The site considered here, on methylmalonyl-CoA mutase from an unclassified Candidatus Rokubacteria, posed a problem of polar recognition. It brought together both ends of the target chain and nearby loops, mixing acidic and basic side chains with exposed backbone. A binder covering such groups must compensate them for the water they lose.

The target sequence was: MGTQVAARRIRVLLVKTGLDGHDRGVLVVAKALSHAGMEVIYGGLHLRPGQIAKVAAEESVDVVGLSSLSDNHRALVPRIMEELKKVGLDDVMVLLGGFIQDEDVPVMKAAGVAEVFGVGTRLEDIAKYIRTHVRPA

The starting nanobody sequence was: EVQLVESGGGLVQAGGSLRLSCAASGSTSRITKRRWYRQAPGKQRELVASITRGGSISYVDSVKGRFTISRDNAENTLYLQMNSLKPEDTAVYYCWDQVAGELIIEYWGQGTQVTVSS

Modelled complex:
Amino acid sequence: MGTQVAARRIRVLLVKTGLDGHDRGVLVVAKALSHAGMEVIYGGLHLRPGQIAKVAAEESVDVVGLSSLSDNHRALVPRIMEELKKVGLDDVMVLLGGFIQDEDVPVMKAAGVAEVFGVGTRLEDIAKYIRTHVRPA
Amino acid sequence: EVQLVESGGGLVQAGGSLRLSCAASGSTSRITKRRWYRQAPGKQRELVASITRGGSISYVDSVKGRFTISRDNAENTLYLQMNSLKPEDTAVYYCWDQVAGELIIEYWGQGTQVTVSS
């Protein structure tokens, strides 16, 4: 009739970007975010940048979380950001976690990553960041 | 709460132009993202264009260079300037506003029909 209103949980797509098969850390994050009241979609391993963007669009996600245990984030993150832009999702929060060298952090943020979470980050801090920053300043 | 009213749809020949408007009223200061979606007959609703509170703009590739999203913050009005229209642009166009917090609150307008004849 008039304006339609829907309420839903914050929806997070989590993706492992490395070629290794080790995904325990990203699944631990997924469980923690789910317990924090978010809807978590685990995108799995070996997704290409275009596939990540397609899933993000199809699932109407608010956040894309990228987990890296290797140096491939330097090459993949800019391509992921480009693919998100192509599907109209320049307004989605992108987070990067895992083993990220200090010198890469400003490069990743310049590419559009909202925040980088290193090894040892408390799971509750990731959830808190998402809840407090899904609305850009 | 937020109320959205779209206008500006209609019938236009291919190559023509239309300007859609979406007036927002109510608790509009909390709106963080604003988007246009469209839904063609028999198809799923698809994102067309978005703008954030900070002014970051994006478009789906199929409309890039032809459509321009903009806003008037003083009037809480979102616009979609649609140029070089094609028959495949025929759809119901929806205004969408988001208020983000512990939950995501989404507001959808009732939609406005755009029909592009060949």
């Amino acid at each position: 009739m008039g304006t339609q209103v829907a309420a839903r949980r914050i929806r997070v797509l989590l993706v492992k970007t490395g070629l290794d098969g080790h995904d325990r850390g990203v699944l631990v994050v997924a469980k923690a975010l789910s317990h924090a009241g978010m809807e978590v979609i685990y995108g799995g391993l070996h997704l290409r940048p275009g596939q990540i963007a397609k899933v993000a669009a199809e699932e109407s996600v608010d956040v894309v979380g990228l987990s890296s245990l290797s140096d491939n984030h330097r090459a993949l993150v800019p391509r992921i950001m480009e693919e998100l832009k192509k599907v109209g999702l320049d307004d989605v929060m992108v987070l990067l976690g895992g083993f990220i060298q200090d010198e890469d952090v400003p490069v990743m943020k310049a590419a559009g990553v909202a925040e980088v979470f290193g090894v040892g980050t408390r799971l509750e801090d990731i959830a808190k960041y998402i809840r407090t920053h899904v609305r850009p300043a | 709460e937020v109320q959205l009213v779209e206008s500006g749809g209609g019938l236009v020949q291919a190559g023509g132009s239309l300007r859609l408007s979406c007036a927002a009223s109510g608790s509009t200061s909390r709106i963080t993202k604003r988007r246009w979606y469209r839904q063609a007959p028999g198809k799923q609703r698809e994102l067309v264009a978005s703008i954030t509170r900070g002014g970051s703009i994006s478009y789906v590739d199929s409309v890039k260079g032809r459509f321009t999203i903009s806003r008037d913050n003083a009037e809480n009005t979102l616009y979609l300037q649609m140029n070089s229209l094609k028959p495949e642009d025929t759809a119901v166009y929806y205004c969408w506003d988001q208020v983000a917090g512990e939950l995501i609150i989404e507001y959808w307008g009732q939609g406005t029909q755009v029909t592009v004849s060949s």

Residues were numbered sequentially along each chain, without an antibody numbering scheme. All structures and binding outcomes were computed, and none was measured. Each step made one or more swaps in the reference, the best design up to that point, and only improvements were carried forward.

The first step, K33R, gave far lower predicted affinity than the reference. In CDR1, Lys33 had lain against the target's Asp91 and hydrogen-bonded to its backbone, whereas the variant could not be placed reliably. Since the charge was conserved, the broader guanidinium group may have fitted poorly.

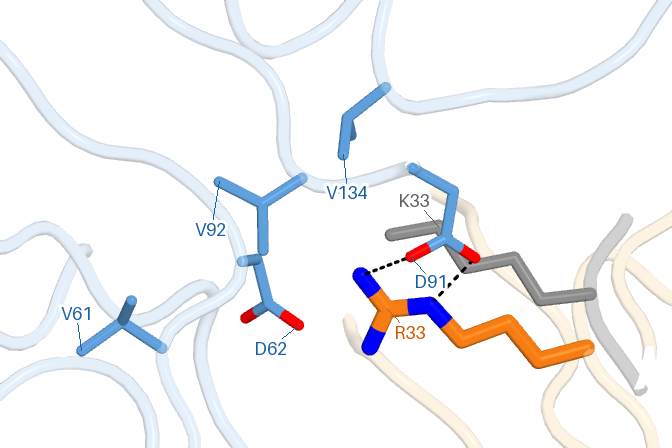
K33R near target Asp62, Asp91 and Val134, with the old side chain gray, the new one orange and target residues blue. Here and below, any dashes link polar atoms that lie close in one sampled model; the text counts only contacts that most of the models share.

The E106P variant was predicted to bind far worse. In CDR3, Glu106 had formed a salt bridge with target Arg8 and a main-chain hydrogen bond with target Ala6. Proline has neither a charge nor a backbone NH, which could explain why no convincing complex emerged.

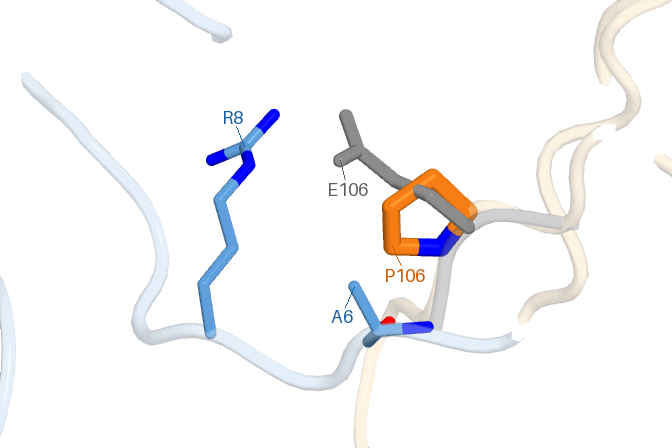
E106P laid onto the reference pose, beside target Ala6 and Arg8.

According to the structural model, S58G/Q98R/G101T greatly decreased binding. Ser58 in CDR2 had hydrogen-bonded to the target backbone at Gly88 and Asp90. In CDR3, Gln98 had bonded to target Asp62, and Gly101 had grazed target Ile10, Val134 and Arg135. The variant had no dependable pose, and the effects of its swaps could not be separated.

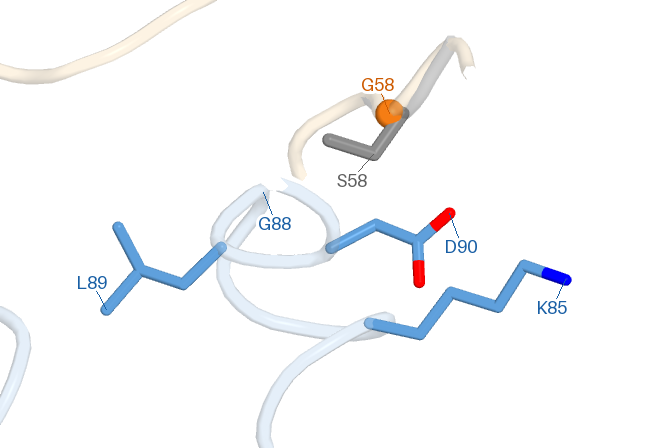
S58G laid onto the reference pose, near target Lys85, Gly88, Leu89 and Asp90.

For T32D/G54N/S56I, predicted affinity was higher, and this variant became the reference. In CDR1, Thr32 had simply rested against target Arg135, while Asp32 formed a salt bridge with it and also reached target Pro136. In CDR2, Asn54 met target Ala137 where glycine had no lasting partner, and Ile56 gave up serine's hydrogen bond to target Asp90. The new ion pair was a plausible contributor, although no swap was isolated.

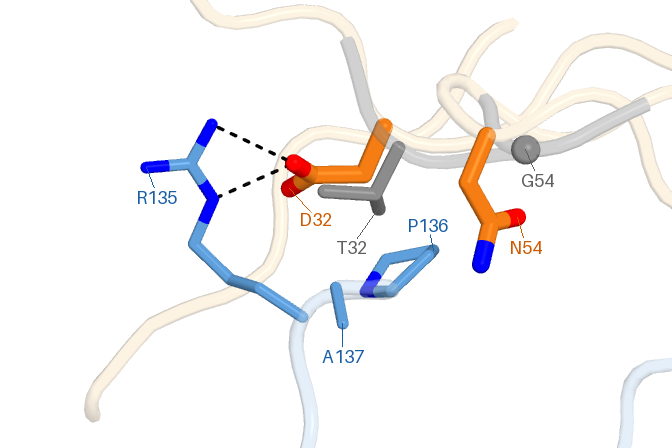
T32D and G54N beside target Arg135, Pro136 and Ala137.

The N54S/Y59K/L103Y variant was expected to bind worse. Ser54 lost the contact with target Ala137, and position 59 in CDR2 remained marginal to the interface. In CDR3, Tyr103 touched target Arg8 as well as Arg9, leucine's partner, but this wider contact apparently did not offset the costs of the combination.

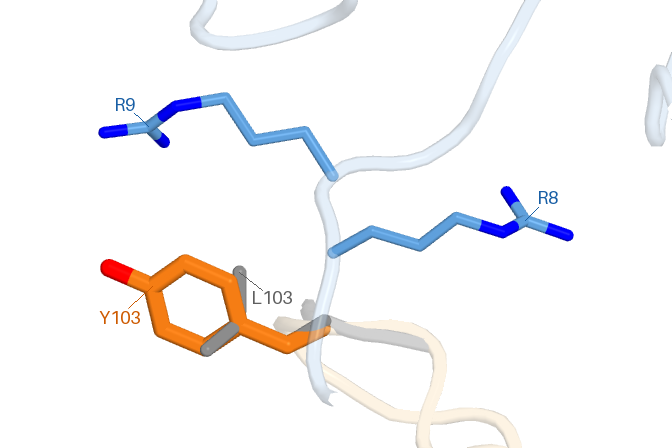
L103Y beside target Arg8 and Arg9.

In the model, N54F/Q98N decreased binding. Phe54 lay against target Pro136 instead of Ala137, and the shorter Asn98 lost glutamine's light contact with target Arg8 and Asp62. Either the aromatic bulk or the reduced reach could have been responsible.

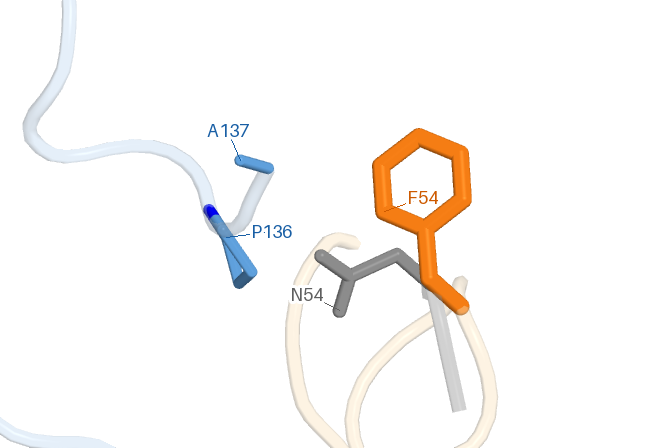
N54F beside target Pro136 and Ala137.

With K33H, computed affinity fell far below that of the reference. Lys33 had bonded to the backbone of target Asp91 and touched target Pro136, but the histidine variant found no reliable placement. Histidine is shorter and mostly neutral. Taken with K33R, this suggested a need for lysine's particular combination of length, slimness and charge.

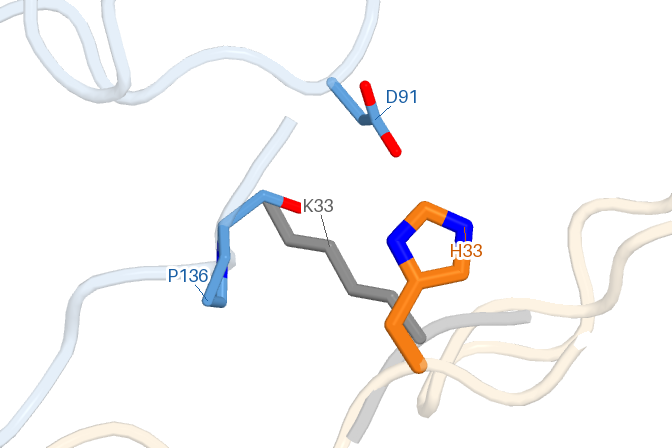
K33H beside target Asp91 and Pro136.

The D32L/Q98R/A100L variant was predicted to bind far worse. Leu32 removed the acid that had paired with target Arg135, Arg98 replaced a lightly engaged glutamine, and Leu100 enlarged a CDR3 alanine that had sat against target Val134 and Arg135. Lost charge pairing and crowding were both possible, but no trustworthy pose was available to distinguish them.

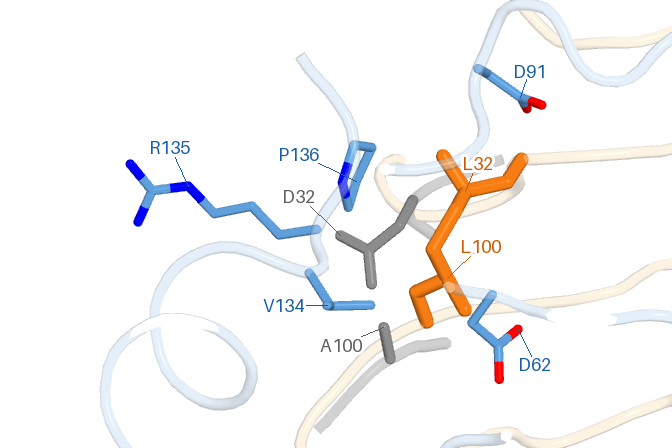
A100L and D32L among target Asp62, Asp91, Val134, Arg135 and Pro136.

According to the model, N54L decreased binding. Leucine touched target Ala137 just as asparagine had, so the contacts did not explain the difference. A polar amide may simply have been better suited to the surroundings of the target's C-terminus.

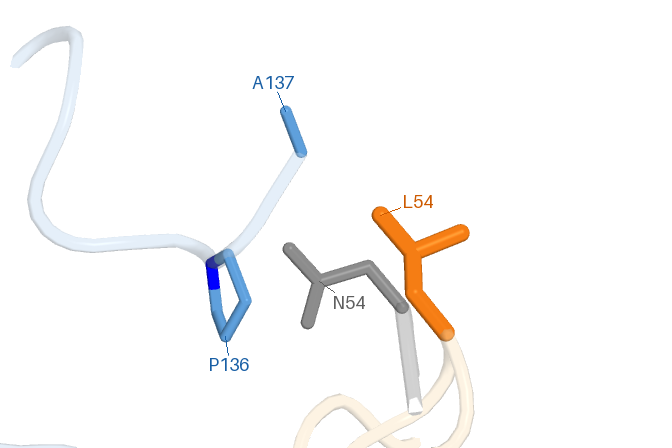
N54L beside target Pro136 and Ala137.

Q98R alone gave higher predicted affinity and was carried into the reference. Where Gln98 had only brushed target Arg8 and Asp62, Arg98 formed a salt bridge with that aspartate and a hydrogen bond to the backbone of target Val134. The binder's Lys33 also gained a salt bridge with target Asp91. Arginine's length and multiple donors probably let it serve both partners, and its poor showing in earlier combinations likely reflected the accompanying residues.

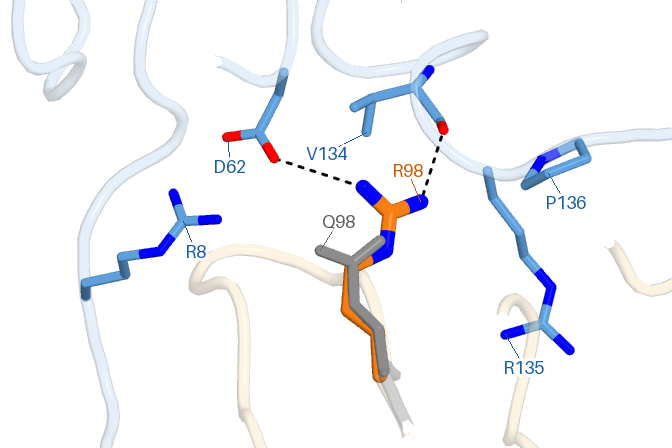
Q98R among target Arg8, Asp62, Val134, Arg135 and Pro136.

The E106R variant was expected to bind worse. Glutamate's contacts with target Ala6 and Arg8 disappeared, and the nanobody adopted a different pose, with Arg106 against target Val55 and paired with target Glu58 and Glu59. Repulsion from target Arg8 may have disfavored the original arrangement, and the new salt bridges did not appear to compensate.

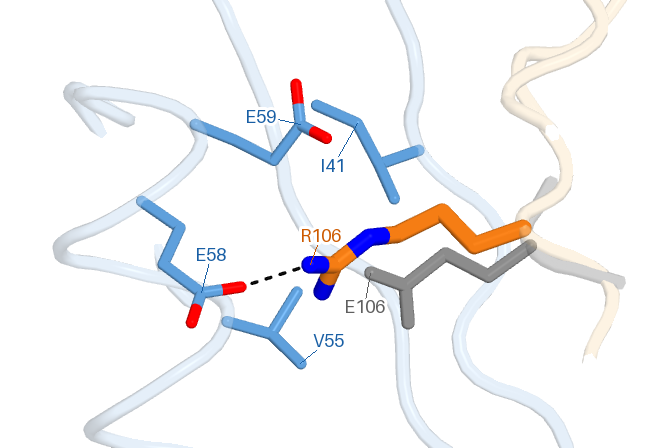
E106R with the old binder laid onto the new pose, near target Ile41, Val55, Glu58 and Glu59.

Modelled binding decreased sharply with T52R/R53Y/S58N, all in CDR2. Arg52 exchanged threonine's packing against target Pro136 for a hydrogen bond to the backbone of target Arg135, and Tyr53 rested on that arginine in place of a nearby like charge. However, Asn58 lost serine's contacts with target Gly88 and Asp90. The binder's Lys33 also lost its salt bridge, and framework Leu47 and Asp61 lost contacts with target Leu89 and Lys86, respectively. Locally attractive changes thus seemed to come at the expense of the wider interface.

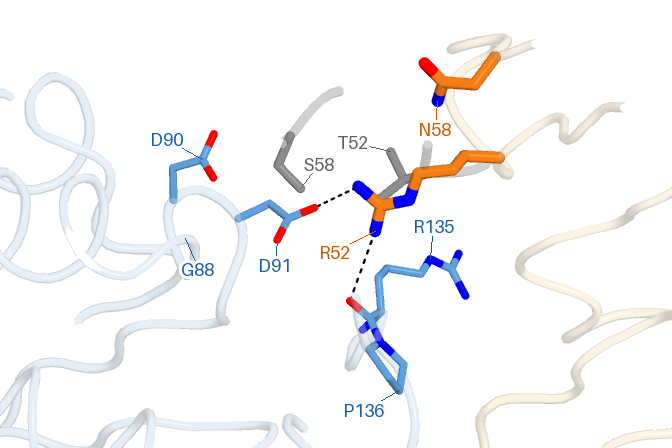
T52R and S58N near target Gly88, Asp90, Asp91, Arg135 and Pro136.

For Y59F/E106K, predicted affinity was far lower. Tyr59 had only skimmed target Lys85, Lys86 and Gly88, whereas Lys106 reversed the charge that had paired with target Arg8. No credible complex was obtained. The earlier steps at position 106 made the reversal the likelier cause, though loss of the tyrosine hydroxyl was not tested separately.

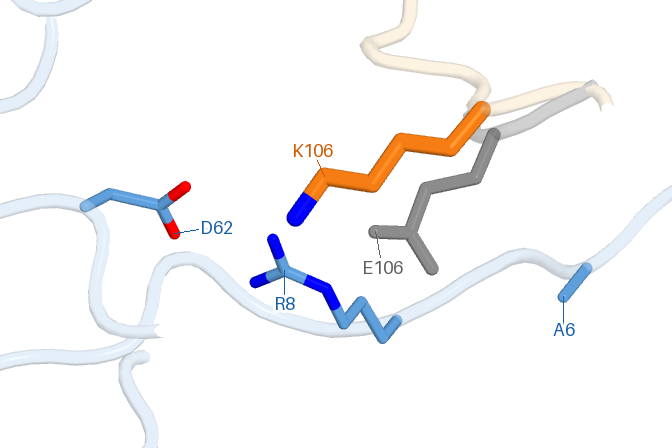
E106K laid onto the reference pose, near target Ala6, Arg8 and Asp62.

The T52Y/G101A variant was computed to bind far worse. Thr52 had rested on target Pro136, while Tyr52 lay against target Asp91 and bonded to its backbone. Ala101 lost glycine's faint contact with target Ile10, and the binder's Ile105 parted from target Ala7. These modest changes hardly explained so large a drop. Tyrosine may have encroached on the binder's Lys33, or alanine may have restricted the CDR3 backbone.

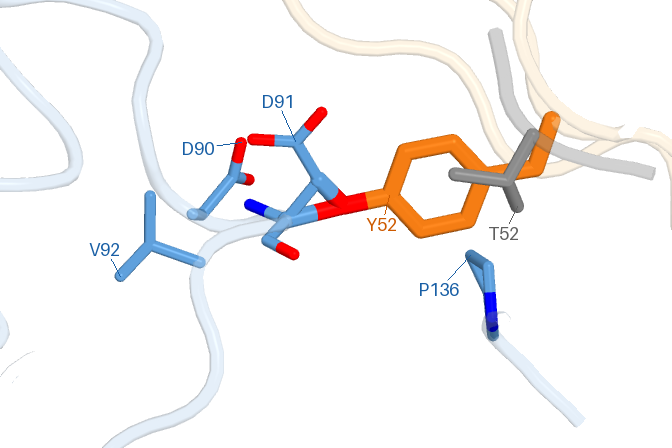
T52Y near target Asp90, Asp91, Val92 and Pro136.

According to the structural model, S58G/V99I increased binding, and both swaps were kept. Gly58 surrendered serine's hydrogen bond to target Gly88 and retained only slight contact with that loop, while the binder's Ile56 now settled against target Asp90. Neither valine nor isoleucine at position 99 in CDR3 made a lasting target contact. Glycine may have allowed a closer fit, or isoleucine may have steadied its own loop, but neither could be credited alone.

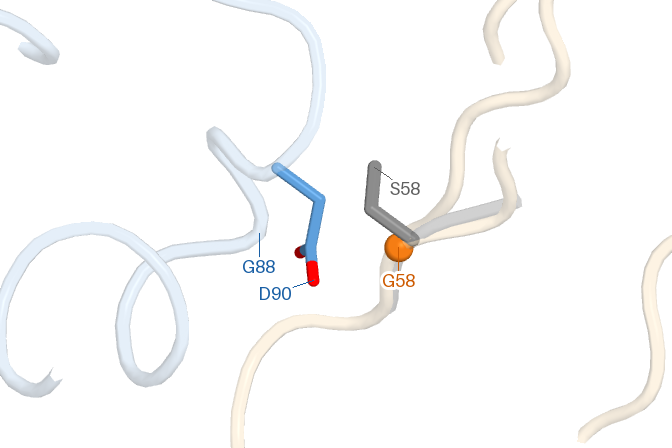
S58G beside target Gly88 and Asp90.

The best design overall therefore carried T32D/G54N/S56I/S58G/Q98R/V99I. It was predicted to bind far better than the starting nanobody, through a confidently modelled interface.

Its sequence was: EVQLVESGGGLVQAGGSLRLSCAASGSTSRIDKRRWYRQAPGKQRELVASITRNGIIGYVDSVKGRFTISRDNAENTLYLQMNSLKPEDTAVYYCWDRIAGELIIEYWGQGTQVTVSS

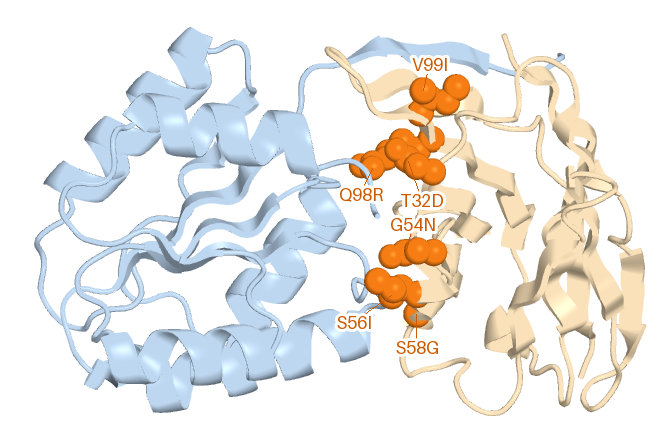
The whole final complex, with the target pale blue, the binder pale orange and the side chains that differ from the start as orange spheres.

Taken together, the predictions favored a binder that matched the target's charges locally. Acidic Asp32 and Glu106 faced target Arg135 and Arg8, respectively, while basic Lys33 and Arg35 met target Asp91, and the long Arg98 reached target Asp62. Main-chain hydrogen bonds from Ile104, Glu106 and Trp108 ran along the target's N-terminal strand, and framework Leu47 and Asp61 engaged the target between Lys86 and Leu89. Asparagine was preferred at binder position 54. Small residues were favored at 52, 58, 100 and 101, although that evidence came only from combined swaps. The predictions argued against replacing Lys33, even with arginine, against proline or a positive charge at 106, and against large hydrophobic groups at 54.